# Reshaping an antibody against an Hpt domain protein

The target is an Hpt domain protein from Oceanospirillales.

Target sequence: MLNLESLHEMVGNDPDMVKELLGQFIETTQDDMRNLQDAIAAGNTRDVAGLAHRIKGSCFVVGASQLAEFADLLERDGREDNASRFDDLSSKIAAEFQQVLNAIDKLR

Starting antibody Fv, with heavy-chain residues marked H: and light-chain residues L:, numbered sequentially along each chain: VH: EVQLVQSGAEVKKPGASVKVSCKASGYTFTDQLMYWVRQAPGQGLEWIGEIDPEDGNTNFNEKFKSRATLTVDTSTSTAYLELSSLRSEDTAVYYCARGWSLAYWGQGTLVTVSS VL: DIQMTQSPSSLSASVGDRVTITCKASQNIFIYLAWFQQKPGKAPKGLIYSASYQYSGVPSRFSGSGSGTDFTLTISSLQPEDFATYYCQQLDSSPITFGQGTKVEIK

A model of the two together, with the target as the first chain:
């Protein structure tokens, strides 16, 4: 689910600024998700936590709250050196990111 | 596996209407927009419009707005394009395409308009 | 309406060549650009979305770059199966518009 209320509070209703911030969100989150897969494959739980933290922060900017929840859980697990849910949570992150992309598509 | 399967080729006379179907499978039909694009012989791609299968909302290229109708049947996961008042310049391959990125396209439906 | 202008309209290249196709938008479209491949008699196939991200299953030799108004599709080492017409498409605003296409011929 995508809620632009937070974004509008930051930049108002300027459609060019909204498009720019959503574009930056897409770019950074796709990059972080790619790096997240590498970190999971490498067993690097500290990097997993850091990347999940970055994804969570980006989600708050655009109001992607469900994605932020999955990223928060992955961050906590990474900080606790607990890889047992990495595959499950990363799959949920990927699926929810796709839903956010679908919502962005509908806005244009 | 995502698939978009379109109805077969049509031959129509000027002034008639055509209805092209696009049956989707391999994903949740209501999650993504469905786009319609056409390509006249030897020409480039032209966007006709789009429909949100969740609520039926449509958006059209102004060129087609008065003659094109987009509908969906969510019970069969099928999208429809109807184009009325056909002219010879409407001869083209008509495509449905799925998604925010247009990654998946139907195989195309040739519509030939001739007298 | 946002005009999308591709260059070149056609090109001939040899297997192994690096091929560059450009797409220029008449106004800022941010990163909302996609690239497609279309072979004769076939439906278009997505290559790149959001200016620079490959669809799943697209060979790594295809890459995209750019933002704003100037975008590039690069094929790093052309293969015989890459004979096709390539289109860019803006997804920023309605009406959705396409470049005129670039035909790539293998020598």
């Amino acid at each position: 689910m995508l809620n632009l209320e937070s974004l509008h509070e930051m930049v108002g209703n300027d459609p060019d600024m909204v498009k720019e911030l959503l574009g930056q969100f897409i770019e950074t989150t796709q990059d972080d998700m790619r790096n997240l897969q590498d970190a999971i494959a490498a067993g690097n739980t500290r990097d997993v936590a850091g990347l999940a933290h970055r994804i969570k922060g980006s989600c708050f900017v655009v109001g992607a709250s469900q994605l932020a929840e999955f990223a928060d859980l992955l961050e906590r697990d990474g900080r606790e050196d607990n890889a047992s849910r990495f595959d499950d949570l990363s799959s949920k992150i990927a699926a929810e990111f796709q839903q956010v992309l679908n919502a962005i598509d509908k806005l244009r | 596996e995502v698939q978009l399967v379109q109805s077969g080729a049509e031959v129509k006379k000027p002034g008639a209407s055509v209805k092209v179907s696009c049956k989707a499978s391999g994903y949740t039909f209501t999650d993504q927009l469905m786009y319609w694009v056409r390509q006249a012989p030897g020409q480039g791609l032209e966007w006709i419009g789009e429909i949100d299968p969740e609520d039926g909302n449509t958006n059209f290229n102004e060129k087609f707005k008065s003659r094109a109708t987009l509908t969906v049947d969510t019970s069969t996961s099928t999208a429809y394009l109807e184009l009325s008042s056909l002219r010879s310049e409407d001869t083209a391959v008509y495509y449905c395409a799925r998604g925010w990125s247009l990654a998946y396209w139907g195989q195309g439906t040739l519509v030939t308009v001739s007298s | 309406d946002i005009q999308m202008t591709q260059s070149p309209s056609s090109l001939s290249a040899s297997v192994g060549d690096r091929v560059t196709i450009t797409c220029k938008a008449s106004q800022n479209i941010f990163i909302y650009l996609a690239w497609f491949q279309q072979k004769p008699g076939k439906a278009p196939k997505g290559l790149i979305y959001s200016a620079s991200y490959q669809y799943s299953g697209v060979p790594s030799r295809f890459s995209g770059s750019g933002s704003g108004t100037d975008f590039t599709l690069t094929i790093s080492s052309l293969q015989p199966e890459d004979f096709a017409t390539y289109y860019c498409q803006q997804l920023d605003s309605s009406p959705i518009t396409f470049g005129q296409g670039t035909k790539v011929e293998i020598k």

Every structure and every binding effect described here is a computer prediction; nothing was measured in the laboratory.

## L:Y32->H, L:D92->E, L:S93->F

Would L:Y32->H, L:D92->E and L:S93->F together be considered an affinity-maturing change?

No, the three are predicted to erode affinity badly, so the starting design remains the running best. In CDR-L1, Y32 hydrogen-bonds through its side chain to the backbone of target K19 and G23, and packs against K19. In CDR-L3, D92 forms a salt bridge with K19, while S93 has only a marginal contact there. The variant has no reliable modelled pose. Glutamate keeps the negative charge, so charge loss cannot be the reason; the bulk of phenylalanine beside K19 may be one problem.

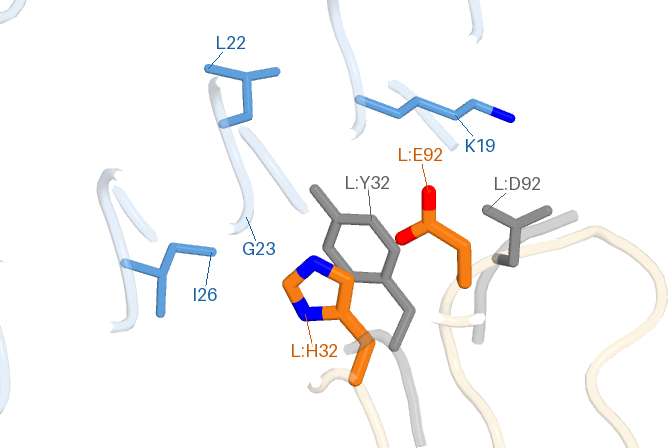
L:Y32->H and L:D92->E near target K19, L22, G23 and I26, with the old side chains in gray, the new ones in orange and the target's residues in blue. Only one of the repeated predictions is pictured each time, with dashes for its possible hydrogen bonds; the description keeps to bonds found in a majority of the models.

## L:F30->D, L:Y32->I

Say we engineered L:F30->D and L:Y32->I into the binder. Gain, loss, or no real change in binding?

Loss, and a large one by prediction; the running best stays as it was. Both positions are in CDR-L1. F30 lies against target D16, K19 and E20, and Y32 holds the backbone of K19 and G23. With both replaced, the predicted pose can't be trusted. Isoleucine has no side-chain group that can hydrogen-bond, which probably costs the variant Y32's hold on the backbone.

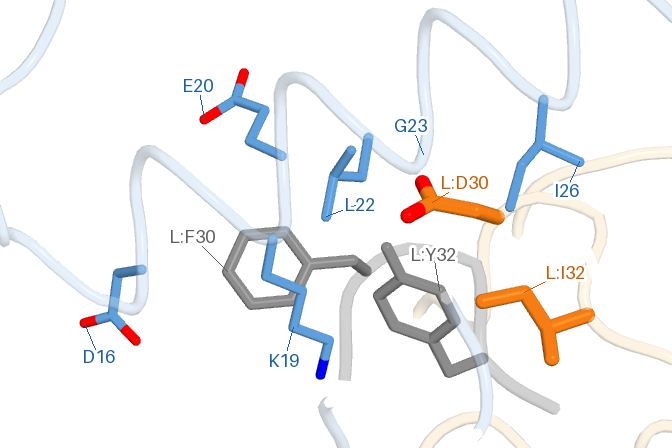
L:Y32->I and L:F30->D near target D16, K19, E20, L22, G23 and I26.

## H:Y35->E, H:E50->Q, L:I31->Y

Is the combination of H:Y35->E, H:E50->Q and L:I31->Y harmful or helpful?

Harmful, apparently: predicted binding is worse, and the variant is not carried forward. In CDR-H1, Y35 hydrogen-bonds to target D105 and R108. In CDR-H2, E50 forms a salt bridge with R108. In CDR-L1, I31 packs against G23, I26 and E27. No dependable arrangement emerges for the variant. Glutamine is neutral, so the salt bridge to R108 cannot survive the change at H:50, which may account for part of the loss.

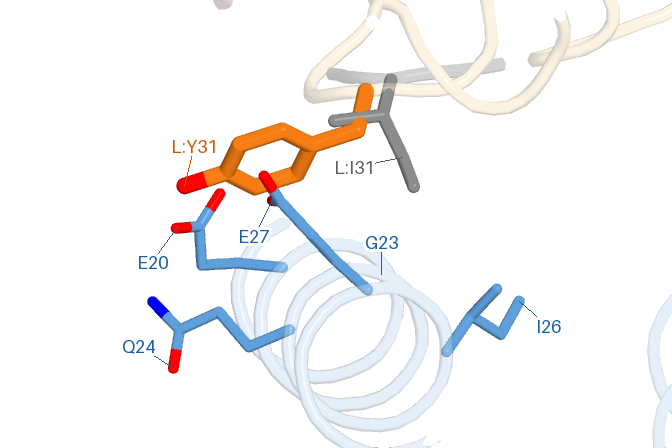
L:I31->Y near target E20, G23, Q24, I26 and E27.

## H:L33->F, H:Y35->I, L:D92->T

My supervisor asked me to check this, so I would be grateful for your help: is the version with H:L33->F, H:Y35->I and L:D92->T a better binder than the running best?

No, it's predicted to be a much poorer binder, and the running best is unchanged. In CDR-H1, L33 packs on target D105 and K106, next to Y35 with its hydrogen bonds to D105 and R108. In CDR-L3, D92 pairs with K19. The model is unsure how the variant would sit. Isoleucine cannot replace the hydrogen bonds of Y35, a likely contributor, though the three changes can't be separated.

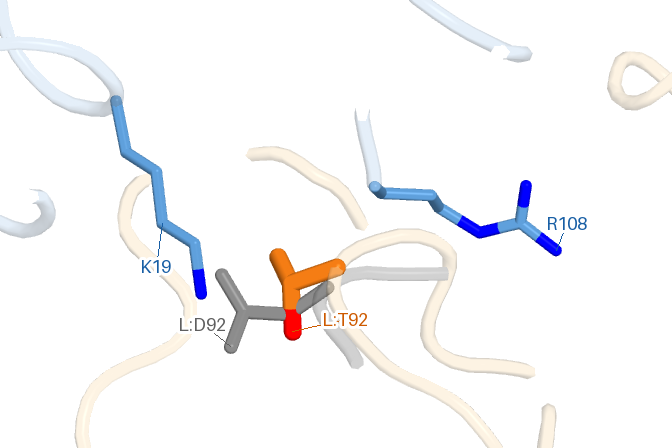
L:D92->T near target K19 and R108, with the variant laid onto the earlier design's pose.

## H:Q32->S, H:W100->Y

Would you expect H:Q32->S and H:W100->Y to destabilise the binder–target complex?

No, the complex is likely stabilised, by a large predicted margin, and this variant becomes the running best. Q32, in CDR-H1, packs on target N102, and the smaller serine still does. W100, in CDR-H3, packs on L101 and D105, and so does tyrosine. The main difference is that the backbone hydrogen bond at H:100 moves from D105 to N102. These contacts don't explain so large a gain, and the two changes were not tried apart.

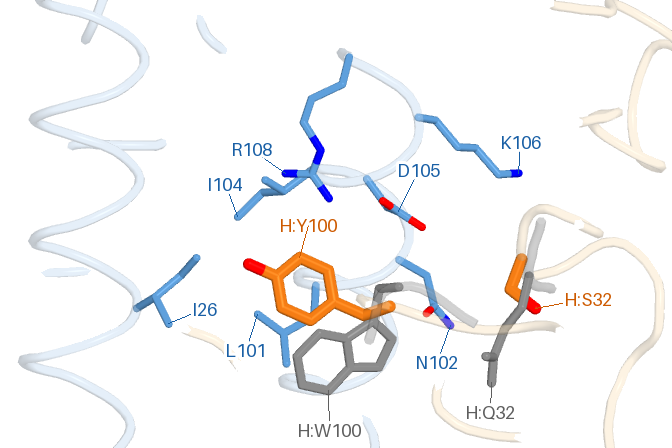
H:W100->Y and H:Q32->S near target I26, L101, N102, I104, D105, K106 and R108.

## H:Y35->L, L:I31->V

Would H:Y35->L with L:I31->V be considered an affinity-maturing change?

No, it is predicted to erode affinity severely, and the running best holds. Y35 now hydrogen-bonds to target D105 alone, while L:I31 still packs on G23, I26 and E27. The variant yields no trustworthy pose. Valine is only slightly smaller than isoleucine, so the lost hydrogen bond at H:35 is perhaps the likelier cause, but the pairing leaves that open.

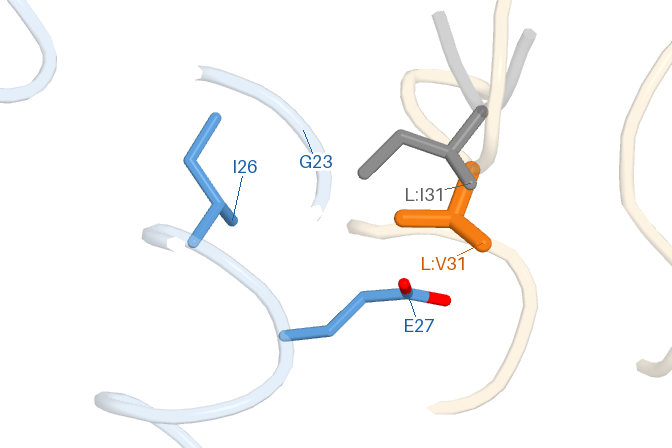
L:I31->V near target G23, I26 and E27, with the variant laid onto the earlier design's pose.

## L:F30->W, L:Y32->D, L:Y53->F

Say we engineered L:F30->W, L:Y32->D and L:Y53->F into the binder. Gain, loss, or no real change in binding?

Loss, again predicted to be large, so none of the three is kept. F30 and Y32 make the CDR-L1 contacts already described. Y53, in CDR-L2, hydrogen-bonds to target D31 and to the backbone of E27, and packs on E27, Q30 and R34. The modelled complex is not dependable. Phenylalanine keeps the ring of Y53 but lacks its hydroxyl, so those side-chain hydrogen bonds cannot form; this may be part of the cost.

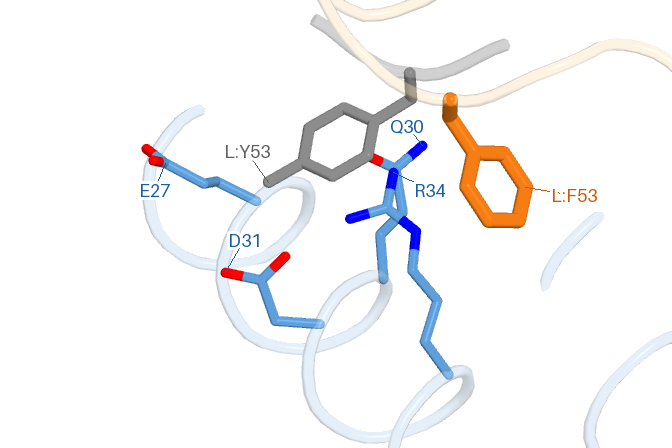
L:Y53->F near target E27, Q30, D31 and R34.

## L:Y53->R, L:D92->S

Is the pair L:Y53->R and L:D92->S harmful or helpful?

Neither, apparently: predicted binding is about the same, and the running best stays in place. R53 gives up the hydrogen bonds of tyrosine but gains a salt bridge with target D31, while sitting near the like-charged R34. S92 loses the salt bridge to K19 yet keeps a backbone hydrogen bond to it. Nearby, L:Y49 loses its hydrogen bond to Q30. The new salt bridge possibly offsets these losses.

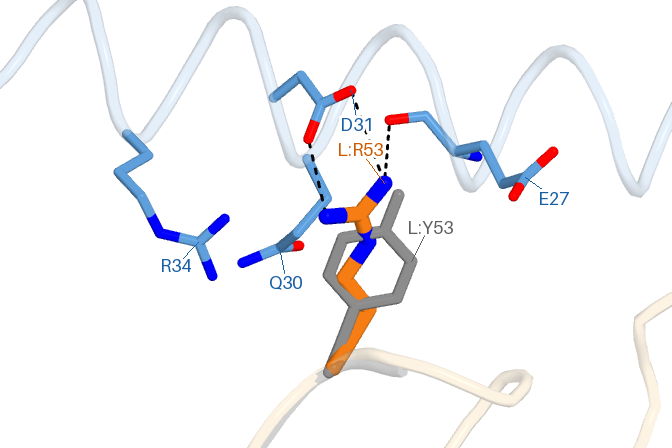
L:Y53->R near target E27, Q30, D31 and R34.

## H:Y100->R, L:F30->N

My supervisor asked me to check this too: is the version with H:Y100->R and L:F30->N a better binder than the running best?

No, it's a far poorer binder by prediction, and it is dropped. Y100 packs on target L101 and D105, and F30 on D16, K19 and E20. The variant's placement is unreliable. Asparagine is smaller and polar, so it offers little of phenylalanine's packing surface, a plausible cause. Arginine's charge would suit D105, but any such benefit is not enough here.

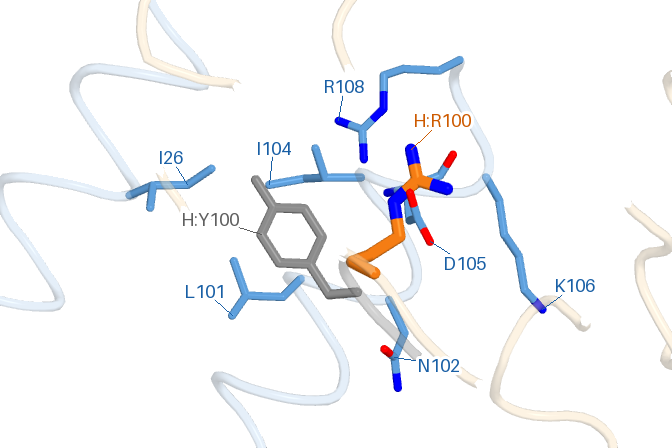
H:Y100->R near target I26, L101, N102, I104, D105, K106 and R108, with the variant laid onto the earlier design's pose.

## H:T30->Q, H:D52->E, L:Y32->L

Would you expect H:T30->Q, H:D52->E and L:Y32->L to destabilise the binder–target complex?

Yes, the complex is likely destabilised, and strongly, so the running best stands. T30, in CDR-H1, makes a backbone hydrogen bond to target K106, and D52, in CDR-H2, forms a salt bridge with the same lysine. No solid pose is predicted for the variant. Glutamate keeps the charge of D52, whereas leucine cannot make the hydrogen bonds of L:Y32, so the light-chain change is a reasonable suspect.

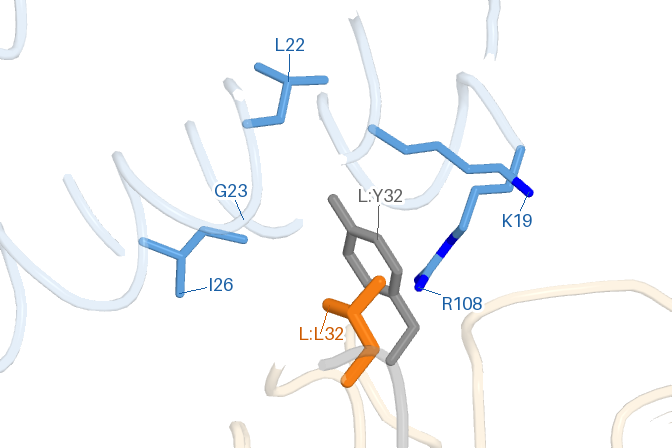
L:Y32->L near target K19, L22, G23, I26 and R108.

## H:S32->L, L:F30->D, L:Y53->N

Would H:S32->L, L:F30->D and L:Y53->N be considered an affinity-maturing change?

No, affinity is predicted to fall steeply, and nothing is carried forward. S32 packs on target N102, F30 on D16, K19 and E20, and Y53 anchors to E27 and D31. The model finds no convincing arrangement. An aspartate at L:30 would bring negative charge towards D16 and E20, which probably disfavors binding, though the other two changes may matter as much.

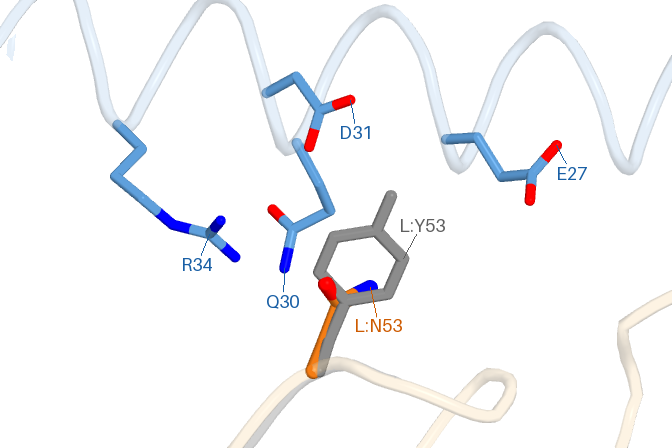
L:Y53->N near target E27, Q30, D31 and R34, with the variant laid onto the earlier design's pose.

## H:Y100->L, L:F30->Y

Say we engineered H:Y100->L and L:F30->Y into the binder. Gain, loss, or no real change in binding?

Loss, and a large one by prediction; the running best is kept. This time the new contacts can be read. L100 still packs on target L101 but no longer on D105, and its backbone hydrogen bond moves from N102 to D105. Y30 keeps K19 and E20 but loses D16. H:S32 trades packing on N102 for a hydrogen bond. The lost packing at both changed positions may contribute, but seems modest beside so large a drop.

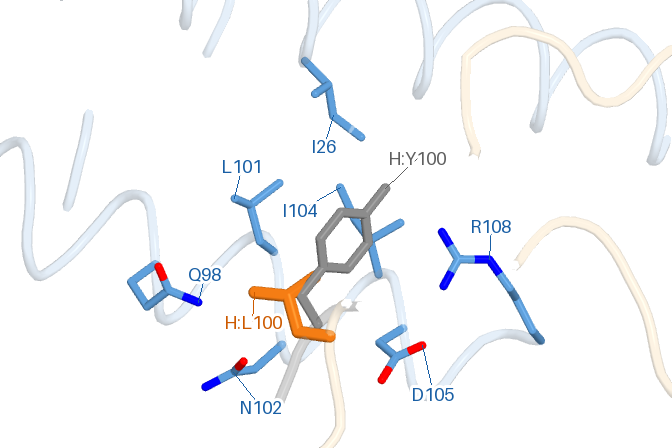
H:Y100->L near target I26, Q98, L101, N102, I104, D105 and R108.

## L:Y32->N, L:Y49->W

Is L:Y32->N with L:Y49->W harmful or helpful?

Harmful, apparently: predicted binding is worse, and the running best remains. N32 keeps no lasting contact with the target. W49, a framework position, loses its hydrogen bond to target Q30 but packs on I26, Q30 and L101. Elsewhere, the backbone bond from H:Y100 to N102 and the packing of L:I31 on I26 disappear. The extra packing of tryptophan evidently doesn't make up for these losses in the model.

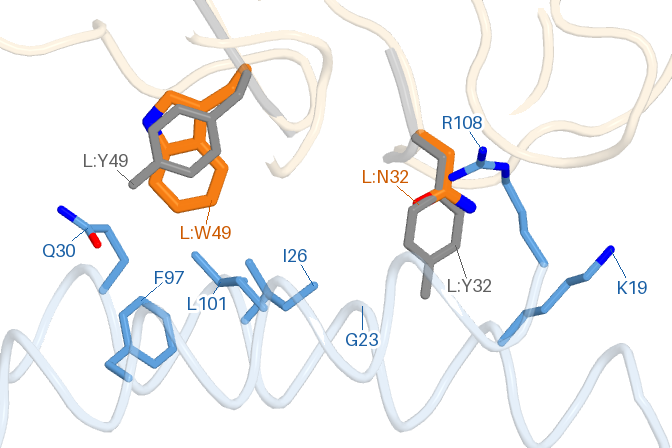
L:Y49->W and L:Y32->N near target K19, G23, I26, Q30, F97, L101 and R108.

## H:D55->N, L:L91->H, L:D92->S

One more for my supervisor: is the version with H:D55->N, L:L91->H and L:D92->S a better binder than the running best?

Yes, it's predicted to be the better binder, by a clear margin, and it becomes the running best. H:55, in CDR-H2, has no lasting target contact before or after. In CDR-L3, L91 makes only a glancing contact with target R108, whereas H91 hydrogen-bonds to D105. S92 loses the salt bridge to K19 but keeps the backbone hydrogen bond. Its neighbors L:S93 and L:S94 gain hydrogen bonds to K19 and R108, while H:T30 loses its bond to K106 and L:Y53 its packing on R34. The added polar contacts probably outweigh the losses, but no single change can claim the gain.

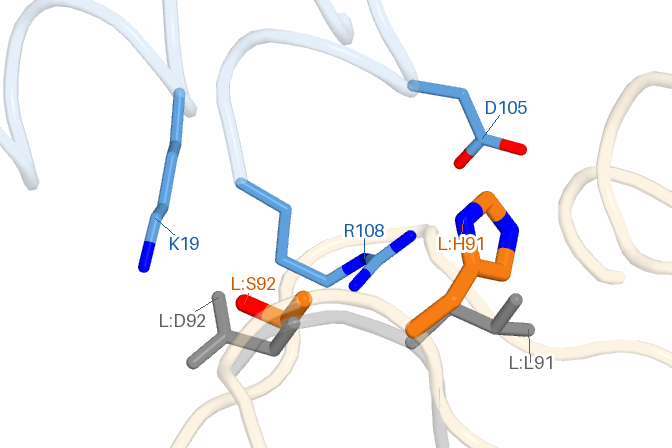
L:D92->S and L:L91->H near target K19, D105 and R108.

## H:D31->S, L:Y53->R, L:H91->D

Would you expect H:D31->S, L:Y53->R and L:H91->D to destabilise the binder–target complex?

Yes, the complex is likely destabilised, by a wide margin, and the running best is retained. In CDR-H1, D31 hydrogen-bonds to target Q99 and, through its backbone, to N102; S31 keeps only faint contacts. R53 again pairs with D31 of the target, near R34, and L:Y49 again loses Q30. D91 replaces a hydrogen bond to D105 with a negative charge beside it, and that repulsion is one likely cause.

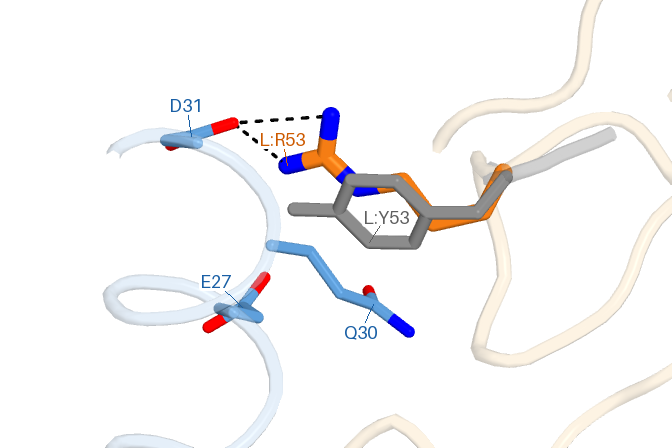
L:Y53->R near target E27, Q30 and D31.

## H:D52->E, L:Y49->R, L:I96->P

Would H:D52->E, L:Y49->R and L:I96->P be considered an affinity-maturing change?

No, they are predicted to erode affinity heavily, and the running best is untouched. D52 forms a salt bridge with target K106, Y49 hydrogen-bonds to Q30, and I96, in CDR-L3, packs on R108. The variant has no well-defined predicted pose. Proline restricts the backbone, so it may disturb the loop that carries I96, though the shared blame can't be divided.

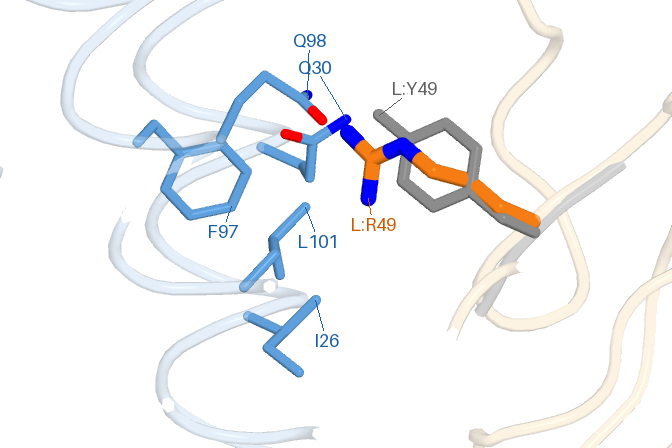
L:Y49->R near target I26, Q30, F97, Q98 and L101, with the variant laid onto the earlier design's pose.

## The best design

The overall best is the variant that introduced L:H91. It carries H:Q32->S, H:D55->N, H:W100->Y, L:L91->H and L:D92->S, and is predicted to bind far better than the start.

Final sequence: VH: EVQLVQSGAEVKKPGASVKVSCKASGYTFTDSLMYWVRQAPGQGLEWIGEIDPENGNTNFNEKFKSRATLTVDTSTSTAYLELSSLRSEDTAVYYCARGYSLAYWGQGTLVTVSS VL: DIQMTQSPSSLSASVGDRVTITCKASQNIFIYLAWFQQKPGKAPKGLIYSASYQYSGVPSRFSGSGSGTDFTLTISSLQPEDFATYYCQQHSSSPITFGQGTKVEIK

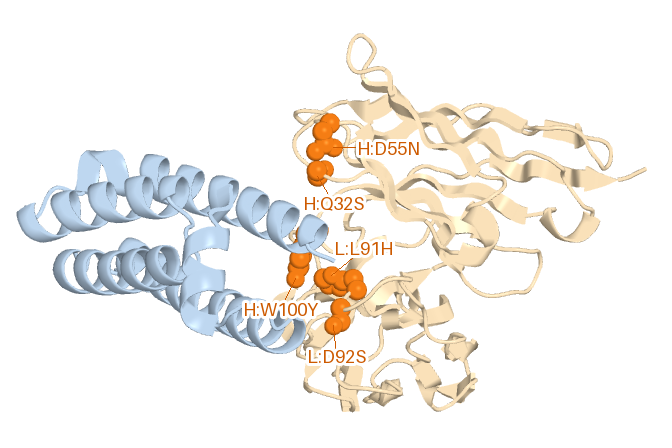
The whole final complex, with the target in pale blue, the binder in pale orange and the side chains that differ from the start as orange spheres.

## What this target wants from a binder

The predictions favor a light chain that keeps aromatic F30 and Y32, with I31 between them, against the target's K19 to E27 stretch. Every variant that altered any of these fared worse, though always alongside other changes. Y32 needs both its ring and its hydrogen-bonding group. At L:53, tyrosine is the safe choice; arginine held level once, paired with L:D92->S.

On the heavy chain, the predictions favor tyrosine at 35, and acids at 50, 52 and 54 facing the target's basic K106 and R108. Swapping D52 for glutamate appeared only in losing combinations, so matching charge may not be enough. A small serine at 32 and tyrosine at 100 belong to the best design, while leucine at either, or arginine at 100, came with losses.

In CDR-L3, small polar residues near K19 and a histidine facing D105 look favorable as a group. An acid at L:91, close to D105, is best avoided, as is a bulky or acidic replacement for F30.